# Minibinder variants against heat shock protein 15

The target is heat shock protein 15.

Target sequence: MDNVRLDKWLWAARFFKTRALAKKAIDGGKVEVDGAKAKTSKAVSPGMMVRVPQGWDVLEVEVLEISEKRRGAPEAQALYRETEQSRQRRERESESRRQAREAFQHPLKRPDKRARRDIKRFQREQGDEP

Starting binder sequence: SNKKIKIMKKLHKLQKKTFKKYKKEIKKLKKSGDKAAAEMKMMILYQKLNEKQAELDELAADGDDETKAVAEKYAADIQGMHFELFEYRPQ

Predicted complex (target, then binder):
Amino acid sequence: MDNVRLDKWLWAARFFKTRALAKKAIDGGKVEVDGAKAKTSKAVSPGMMVRVPQGWDVLEVEVLEISEKRRGAPEAQALYRETEQSRQRRERESESRRQAREAFQHPLKRPDKRARRDIKRFQREQGDEP
Amino acid sequence: SNKKIKIMKKLHKLQKKTFKKYKKEIKKLKKSGDKAAAEMKMMILYQKLNEKQAELDELAADGDDETKAVAEKYAADIQGMHFELFEYRPQ
Repeated sequence: MDNVRLDKWLWAARFFKTRALAKKAIDGGKVEVDGAKAKTSKAVSPGMMVRVPQGWDVLEVEVLEISEKRRGAPEAQALYRETEQSRQRRERESESRRQAREAFQHPLKRPDKRARRDIKRFQREQGDEP
Repeated sequence: SNKKIKIMKKLHKLQKKTFKKYKKEIKKLKKSGDKAAAEMKMMILYQKLNEKQAELDELAADGDDETKAVAEKYAADIQGMHFELFEYRPQ
């Protein structure tokens, strides 16, 4: 197997729970390969650099292996390697988000009153009250 | 069981309703230039989606066949919501 479509590879690597979701992300311009928006017909090769949304973050990974099969998490993680720059950026942004949330809950940093009101309303609408 | 699936369906329906409402509010905040409020609302929504994703993944791993199928379906829907929320991320 020398030719795997990007949507299938993203699904096999477990970035998306279904292939349809992967295809939707590609079609929506949310996935980049080697610095350019990916086309739906893009084939994957080892050495390609893929930027893919993962929740709040965008991961940048190098393709290590191709696969058409979705296996367990350890096997999926072996298909790629996150770049050091991507990992460091995620850690900084995650810490920044944590600090912003703490400042919002502790007025020492005085977050916007409107933002606090919106968060409390969101929590109530979810049926969760921490 | 049928009771567990009914509860999952109710909670998923509520999650979808809240997600739609929050998308509207985030869009409005961005138009009015209130970036900090929009970002904070997005972060909280994202955290709630993550928690729901983890809960559904556990149910899919441990449930009977009917519970697994429902949990997997809703987990995929939640990931779709993550993807939609990505459109509103700050640059």

All structures and binding effects described here are computed, and none has been measured.

## 1. Q15L+Q53A+F83D

In the starting binder, the first baseline, Phe83 on helix 3 lies against target Lys24, Ala25 and Lys30. Binder Gln53 on helix 2 touches target Lys17, while Gln15 on helix 1 makes no lasting contact.

The combination is predicted to be strongly deleterious and is dropped. The variant has no reliably modelled binding position. Replacing a packed aromatic ring with a small, charged carboxylate is a plausible cause, but the substitutions cannot be judged separately.

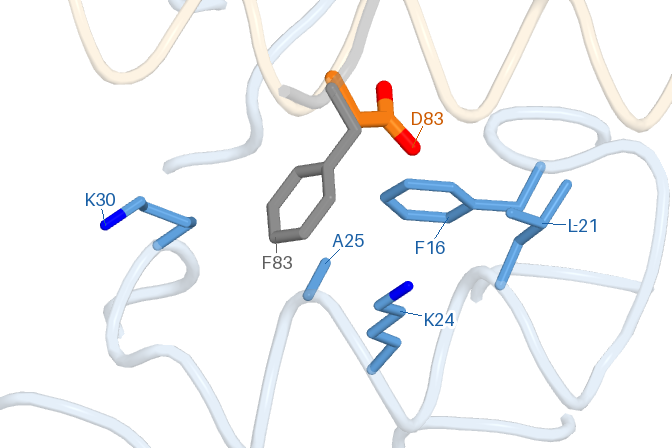
F83D near target Phe16, Leu21, Lys24, Ala25 and Lys30, with the variant overlaid on the earlier pose (old side chain gray, new one orange, target residues blue). Each close-up shows one of several predicted models, with close polar atoms joined by dashes; the text counts only contacts that most of the models share.

## 2. E25D+Y46T+F86D

Binder Tyr46 on helix 2 covers Gly55 and Trp56 in a target loop, and binder Phe86 on helix 3 sits among target Lys30, Pro53 and Val58. Glu25 on binder helix 1 has no regular partner.

This variant is a far poorer predicted binder, and the baseline stands. No convincing complex emerges. Losing both aromatic rings probably removes useful packing, and aspartate seems ill suited to a proline and valine surface, though no single substitution can be blamed.

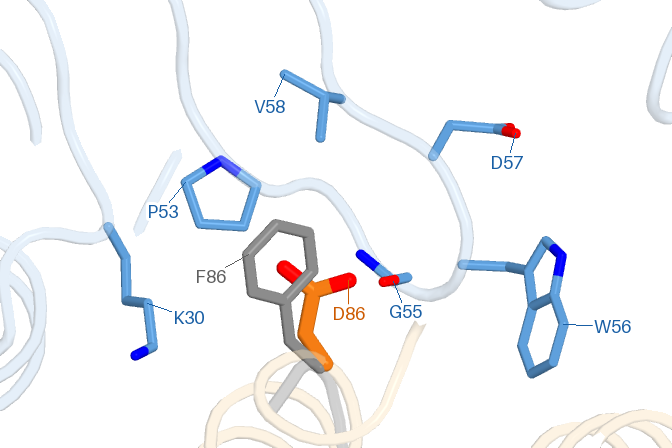
F86D overlaid on the earlier pose, near target Lys30, Pro53, Trp56 and Val58.

## 3. T18I

Thr18 sits on binder helix 1 without a persistent target contact. The substitution is predicted to be neutral and is not kept.

Ile18 also fails to engage the target. Exchanging a hydroxyl for more hydrocarbon likely matters little where neither side chain has a partner.

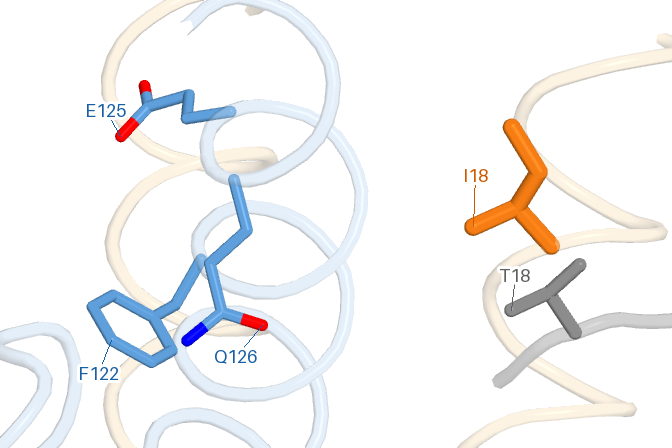
T18I with target Phe122, Glu125 and Gln126.

## 4. Q15Y+G80K+F86Y

On binder helix 3, Gly80 grazes target Leu21, and Phe86 rests against target Lys30, Pro53 and Val58. Binder Gln15 has no stable contact.

Together the substitutions are computed to be unfavorable, so none is retained. The binder's placement is too uncertain to assign new contacts. Lysine may crowd the space that glycine leaves open, or the hydroxyl of Tyr86 may be costly to bury; neither possibility is isolated here.

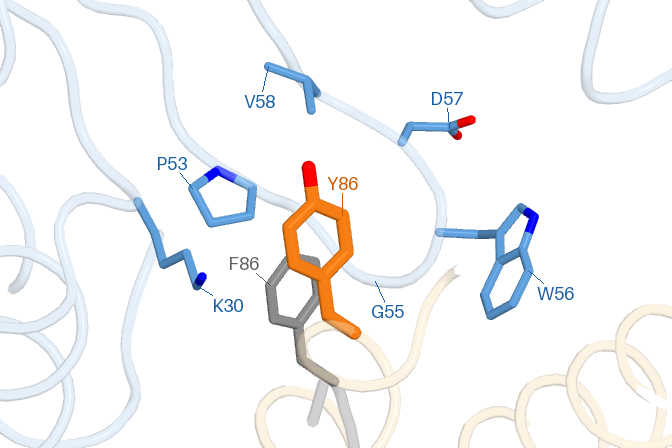
F86Y among target Lys30, Pro53, Trp56 and Val58.

## 5. D57P

Binder Asp57 on helix 2 forms a salt bridge with target Lys17. Proline here is predicted to be strongly deleterious, and the aspartate stays.

The variant adopts no well-defined bound arrangement. Proline removes the negative charge and also lacks the backbone amide hydrogen that a helix relies on, so either change could contribute.

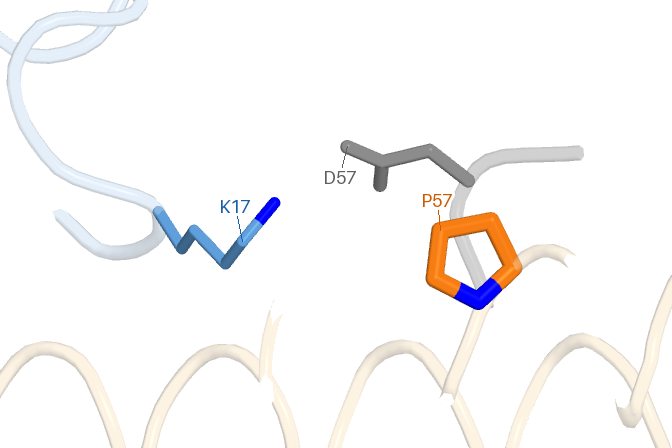
D57P beside target Lys17.

## 6. M40R

Met40 on binder helix 2 leans on Ala100 and Phe104 of a target helix. Predicted binding is essentially unchanged with arginine, and the baseline keeps methionine.

The binder shifts, and Arg40 touches target Phe104 but not Ala100. Arginine's long side chain can lie along an aromatic ring, which may let it stand in for methionine.

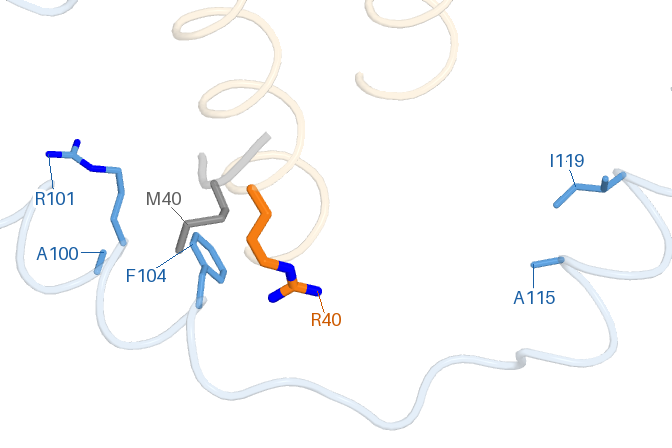
M40R near target Ala100, Arg101 and Phe104.

## 7. D57Q

Glutamine replaces binder Asp57, the salt-bridge partner of target Lys17. The result is a much poorer predicted binder and is set aside.

Again the complex cannot be modelled with confidence. Glutamine is comfortable in a helix, so backbone disruption is unlikely to explain both this result and that of D57P. Their shared loss of negative charge is the simpler explanation.

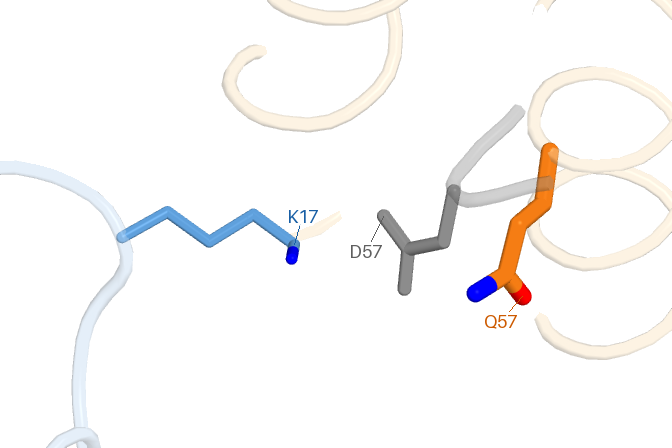
D57Q beside target Lys17, with the variant superimposed on the earlier pose.

## 8. P90Q

Pro90, in the binder's C-terminal loop, only brushes target Trp56. Glutamine is computed to be strongly favorable, and this variant becomes the baseline.

The binder repositions, leaving Gln90 in marginal contact with target Lys30. So light a touch does not explain the large gain. Removing proline's backbone restriction may let the tail and the neighboring helix settle more comfortably.

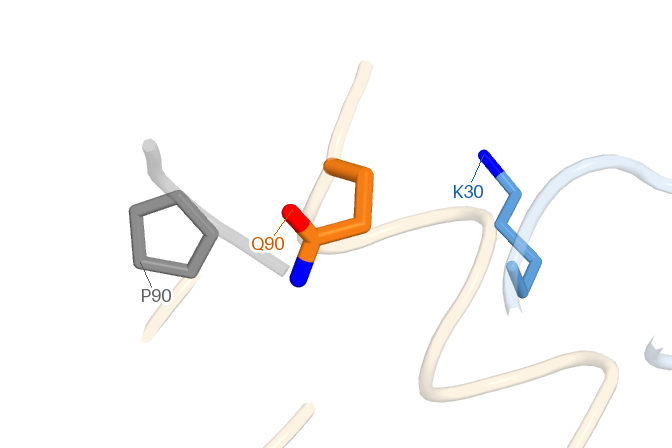
P90Q near target Lys30, with the old binder superimposed on the new pose.

## 9. Y46S

Binder Tyr46 lies across target Gly55 and Trp56. Shortening it to serine is predicted to be neutral, and the baseline retains tyrosine.

In a shifted pose, Ser46 still touches target Trp56 but loses Gly55, while binder Glu39 gains contact with that tryptophan. The new packing may offset the loss. The ring at position 46 appears dispensable in this background.

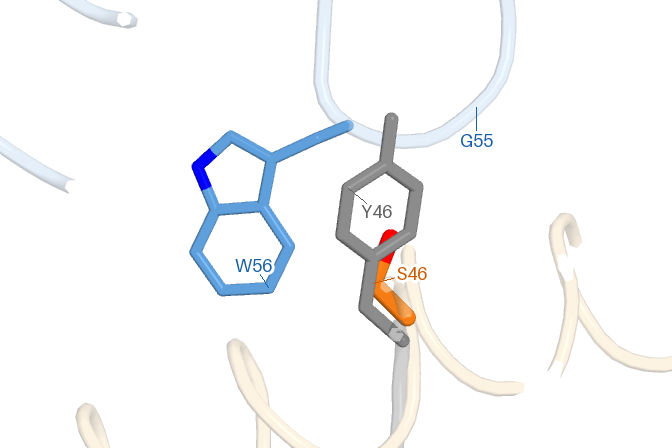
Y46S beside target Gly55 and Trp56.

## 10. A75K

Ala75 on binder helix 3 is tucked against target Lys17. Lysine is computed to be highly unfavorable and is not carried forward.

The binder moves, and Lys75 still touches target Lys17, bringing their positive charges close together. Repulsion is the likely cost, consistent with the apparent value of an acidic partner for this target lysine.

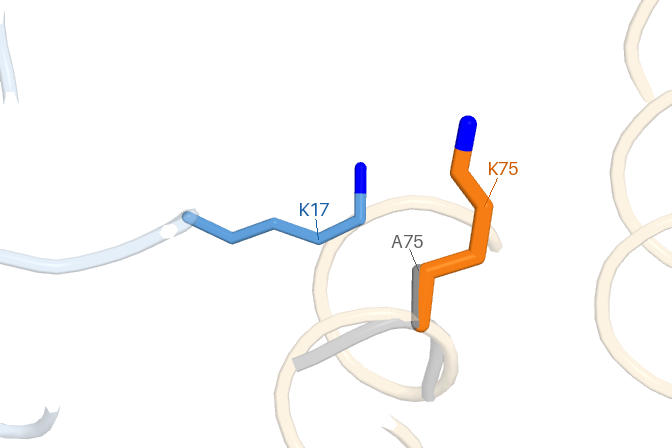
A75K next to target Lys17, with the old binder overlaid on the new pose.

## 11. F83L

In the current baseline, binder Phe83 contacts target Lys24, Ala25, Lys30 and Pro53. The leucine variant is a better predicted binder and takes over as the baseline.

The pose adjusts so that Leu83 meets target Phe16, Ala25 and Pro53, while binder Glu87 now reaches target Lys30. A smaller, branched hydrophobe may fit this nonpolar patch better than a flat ring. A need for nonpolar character would also fit variant 1, which includes aspartate here.

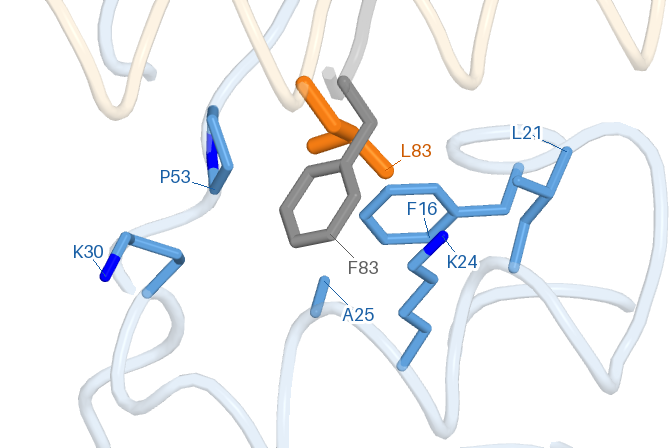
F83L surrounded by target Phe16, Leu21, Lys24, Ala25, Lys30 and Pro53.

## 12. E87W

Glu87 on binder helix 3 rests against target Lys30. Tryptophan makes no appreciable difference to predicted binding, so it is not adopted.

With the binder shifted, Trp87 touches target Gly28 as well as Lys30. The position evidently has room for bulk, and the added packing may balance the loss of a negative charge near the lysine.

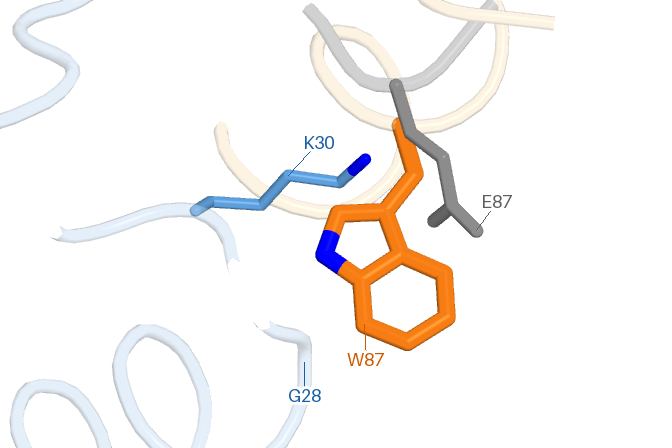
E87W beside target Gly28 and Lys30.

## 13. L29D+Y46H+R89Y

Arg89 in the binder's tail lies against target Trp56 and hydrogen bonds to its backbone. Binder Tyr46 covers target Gly55 and Trp56, while Leu29 on helix 1 has no consistent contact.

This set is predicted to be strongly deleterious, leaving the baseline unchanged. His46 keeps the tyrosine's partners, and Tyr89 still touches target Trp56 but lacks the hydrogen bond. Binder Asp29 and Glu25 both lie close to the similarly charged target Asp118. Repulsion and the lost bond may outweigh a new hydrogen bond and packing between binder Tyr22 and target Glu125, although each substitution's share is unknown.

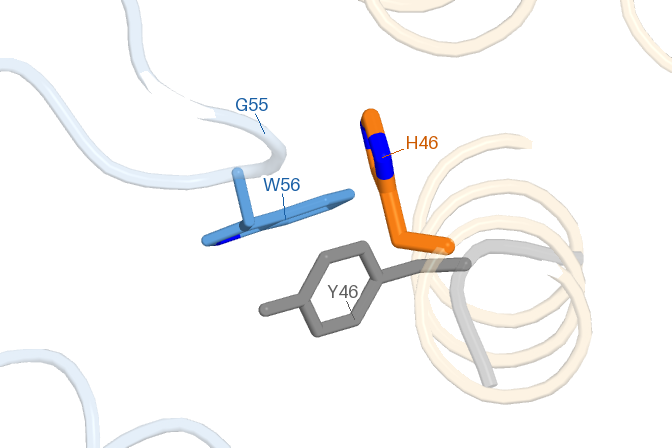
Y46H against target Gly55 and Trp56.

## 14. Q79S

Gln79 on binder helix 3 hydrogen bonds to the backbone of target Phe15 and Lys17 and nestles against target Phe16 and Leu21. Serine gives a far poorer predicted binder, and glutamine is retained.

No dependable bound structure results. Serine can form hydrogen bonds but is probably too short to reach the target loop or fill the same space. This marks Gln79 as a likely anchor.

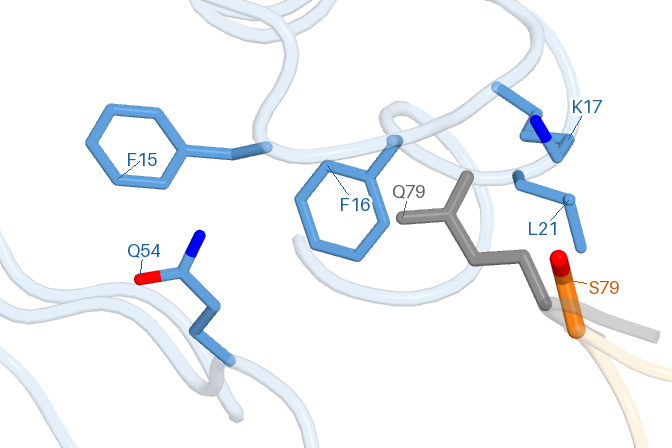
Q79S with target Phe15, Phe16, Lys17, Leu21 and Gln54.

## 15. M42A+Y46S+E87D

On binder helix 2, Met42 and Tyr46 both contact target Trp56, and the tyrosine also meets Gly55. Binder Glu87 touches target Lys30.

The combination is predicted to be beneficial and becomes the baseline. In the altered pose, Ala42 and Ser46 still contact target Trp56, and Asp87 forms a salt bridge with target Lys30. Binder Arg89 gains a salt bridge to target Glu93, while Leu83 loses touch with target Pro53. Smaller side chains around the tryptophan may let the charged pairs align. Y46S alone is neutral on an earlier baseline, but the gain here cannot be assigned to any one substitution.

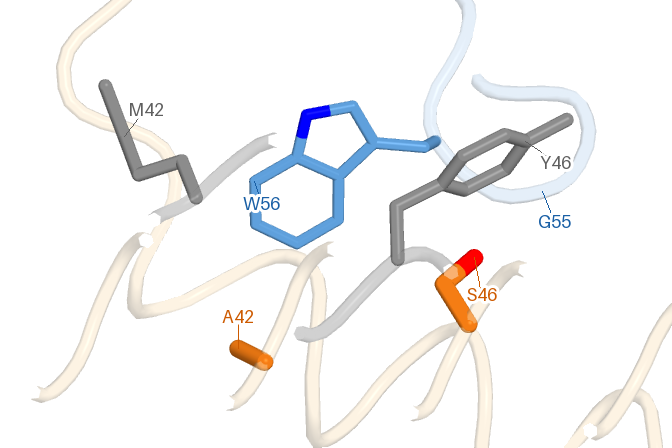
Y46S and M42A around target Gly55 and Trp56.

## 16. E39T

Glu39 on binder helix 2 lies against target Trp56. Threonine is computed to be neutral, and the baseline keeps glutamate.

Thr39 maintains the contact despite a shift in pose, suggesting that this position supplies packing and has little need for a charge.

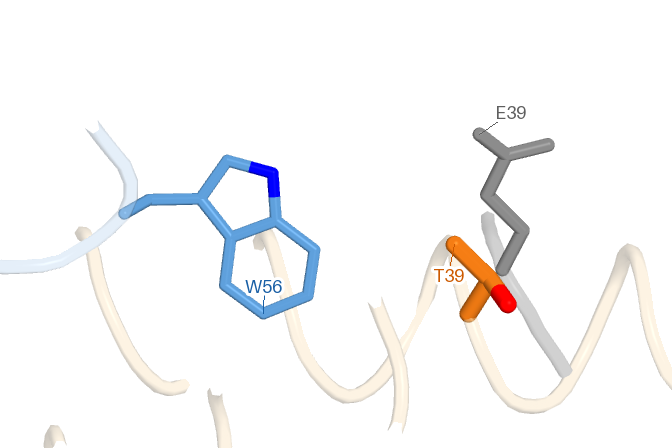
E39T beside target Trp56, with the old binder placed on the new pose.

## The best design and what the target favors

The best design is variant 15, which carries M42A+Y46S+F83L+E87D+P90Q relative to the start and is a far better predicted binder, with a confidently modelled interface.

Final binder sequence: SNKKIKIMKKLHKLQKKTFKKYKKEIKKLKKSGDKAAAEMKAMILSQKLNEKQAELDELAADGDDETKAVAEKYAADIQGMHLELFDYRQQ

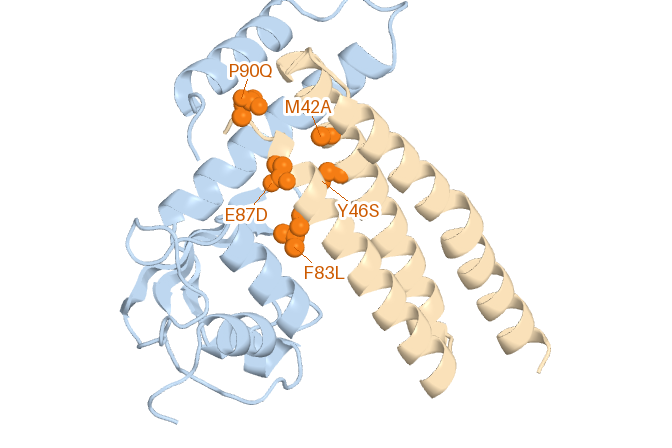
The whole final complex, with the target pale blue, the binder pale orange and side chains that differ from the start as orange spheres.

The predictions favor an interface anchored by binder helix 3. Position 79 calls for glutamine's reach to hydrogen bond with the backbone of target Phe15 and Lys17. Position 83 prefers leucine to phenylalanine against target Phe16 and Ala25. Binder Phe86 covers target Lys30, Pro53 and Val58 and seems worth keeping, though it is only ever replaced alongside other substitutions. Binder Asp87 pairs with target Lys30, but tryptophan is tolerated in place of the earlier glutamate.

Binder helix 2 surrounds target Trp56 with residues 39, 42, 43 and 46, and small side chains suffice at 42 and 46. Binder Met40 and Ile44 meet target Phe104. In the tail, the predictions strongly favor glutamine over proline at 90, and the best design keeps Arg89, which engages the backbone of target Trp56 and the charge of target Glu93.

Near target Lys17, the predictions favor alanine over lysine at binder position 75 and aspartate at 57, although that salt bridge is seen in the starting complex and is not among the final contacts. They argue against positive charge beside this lysine and against shortening Gln79. Less certainly, they also disfavor carboxylates at binder positions 83 and 86 or facing target Asp118.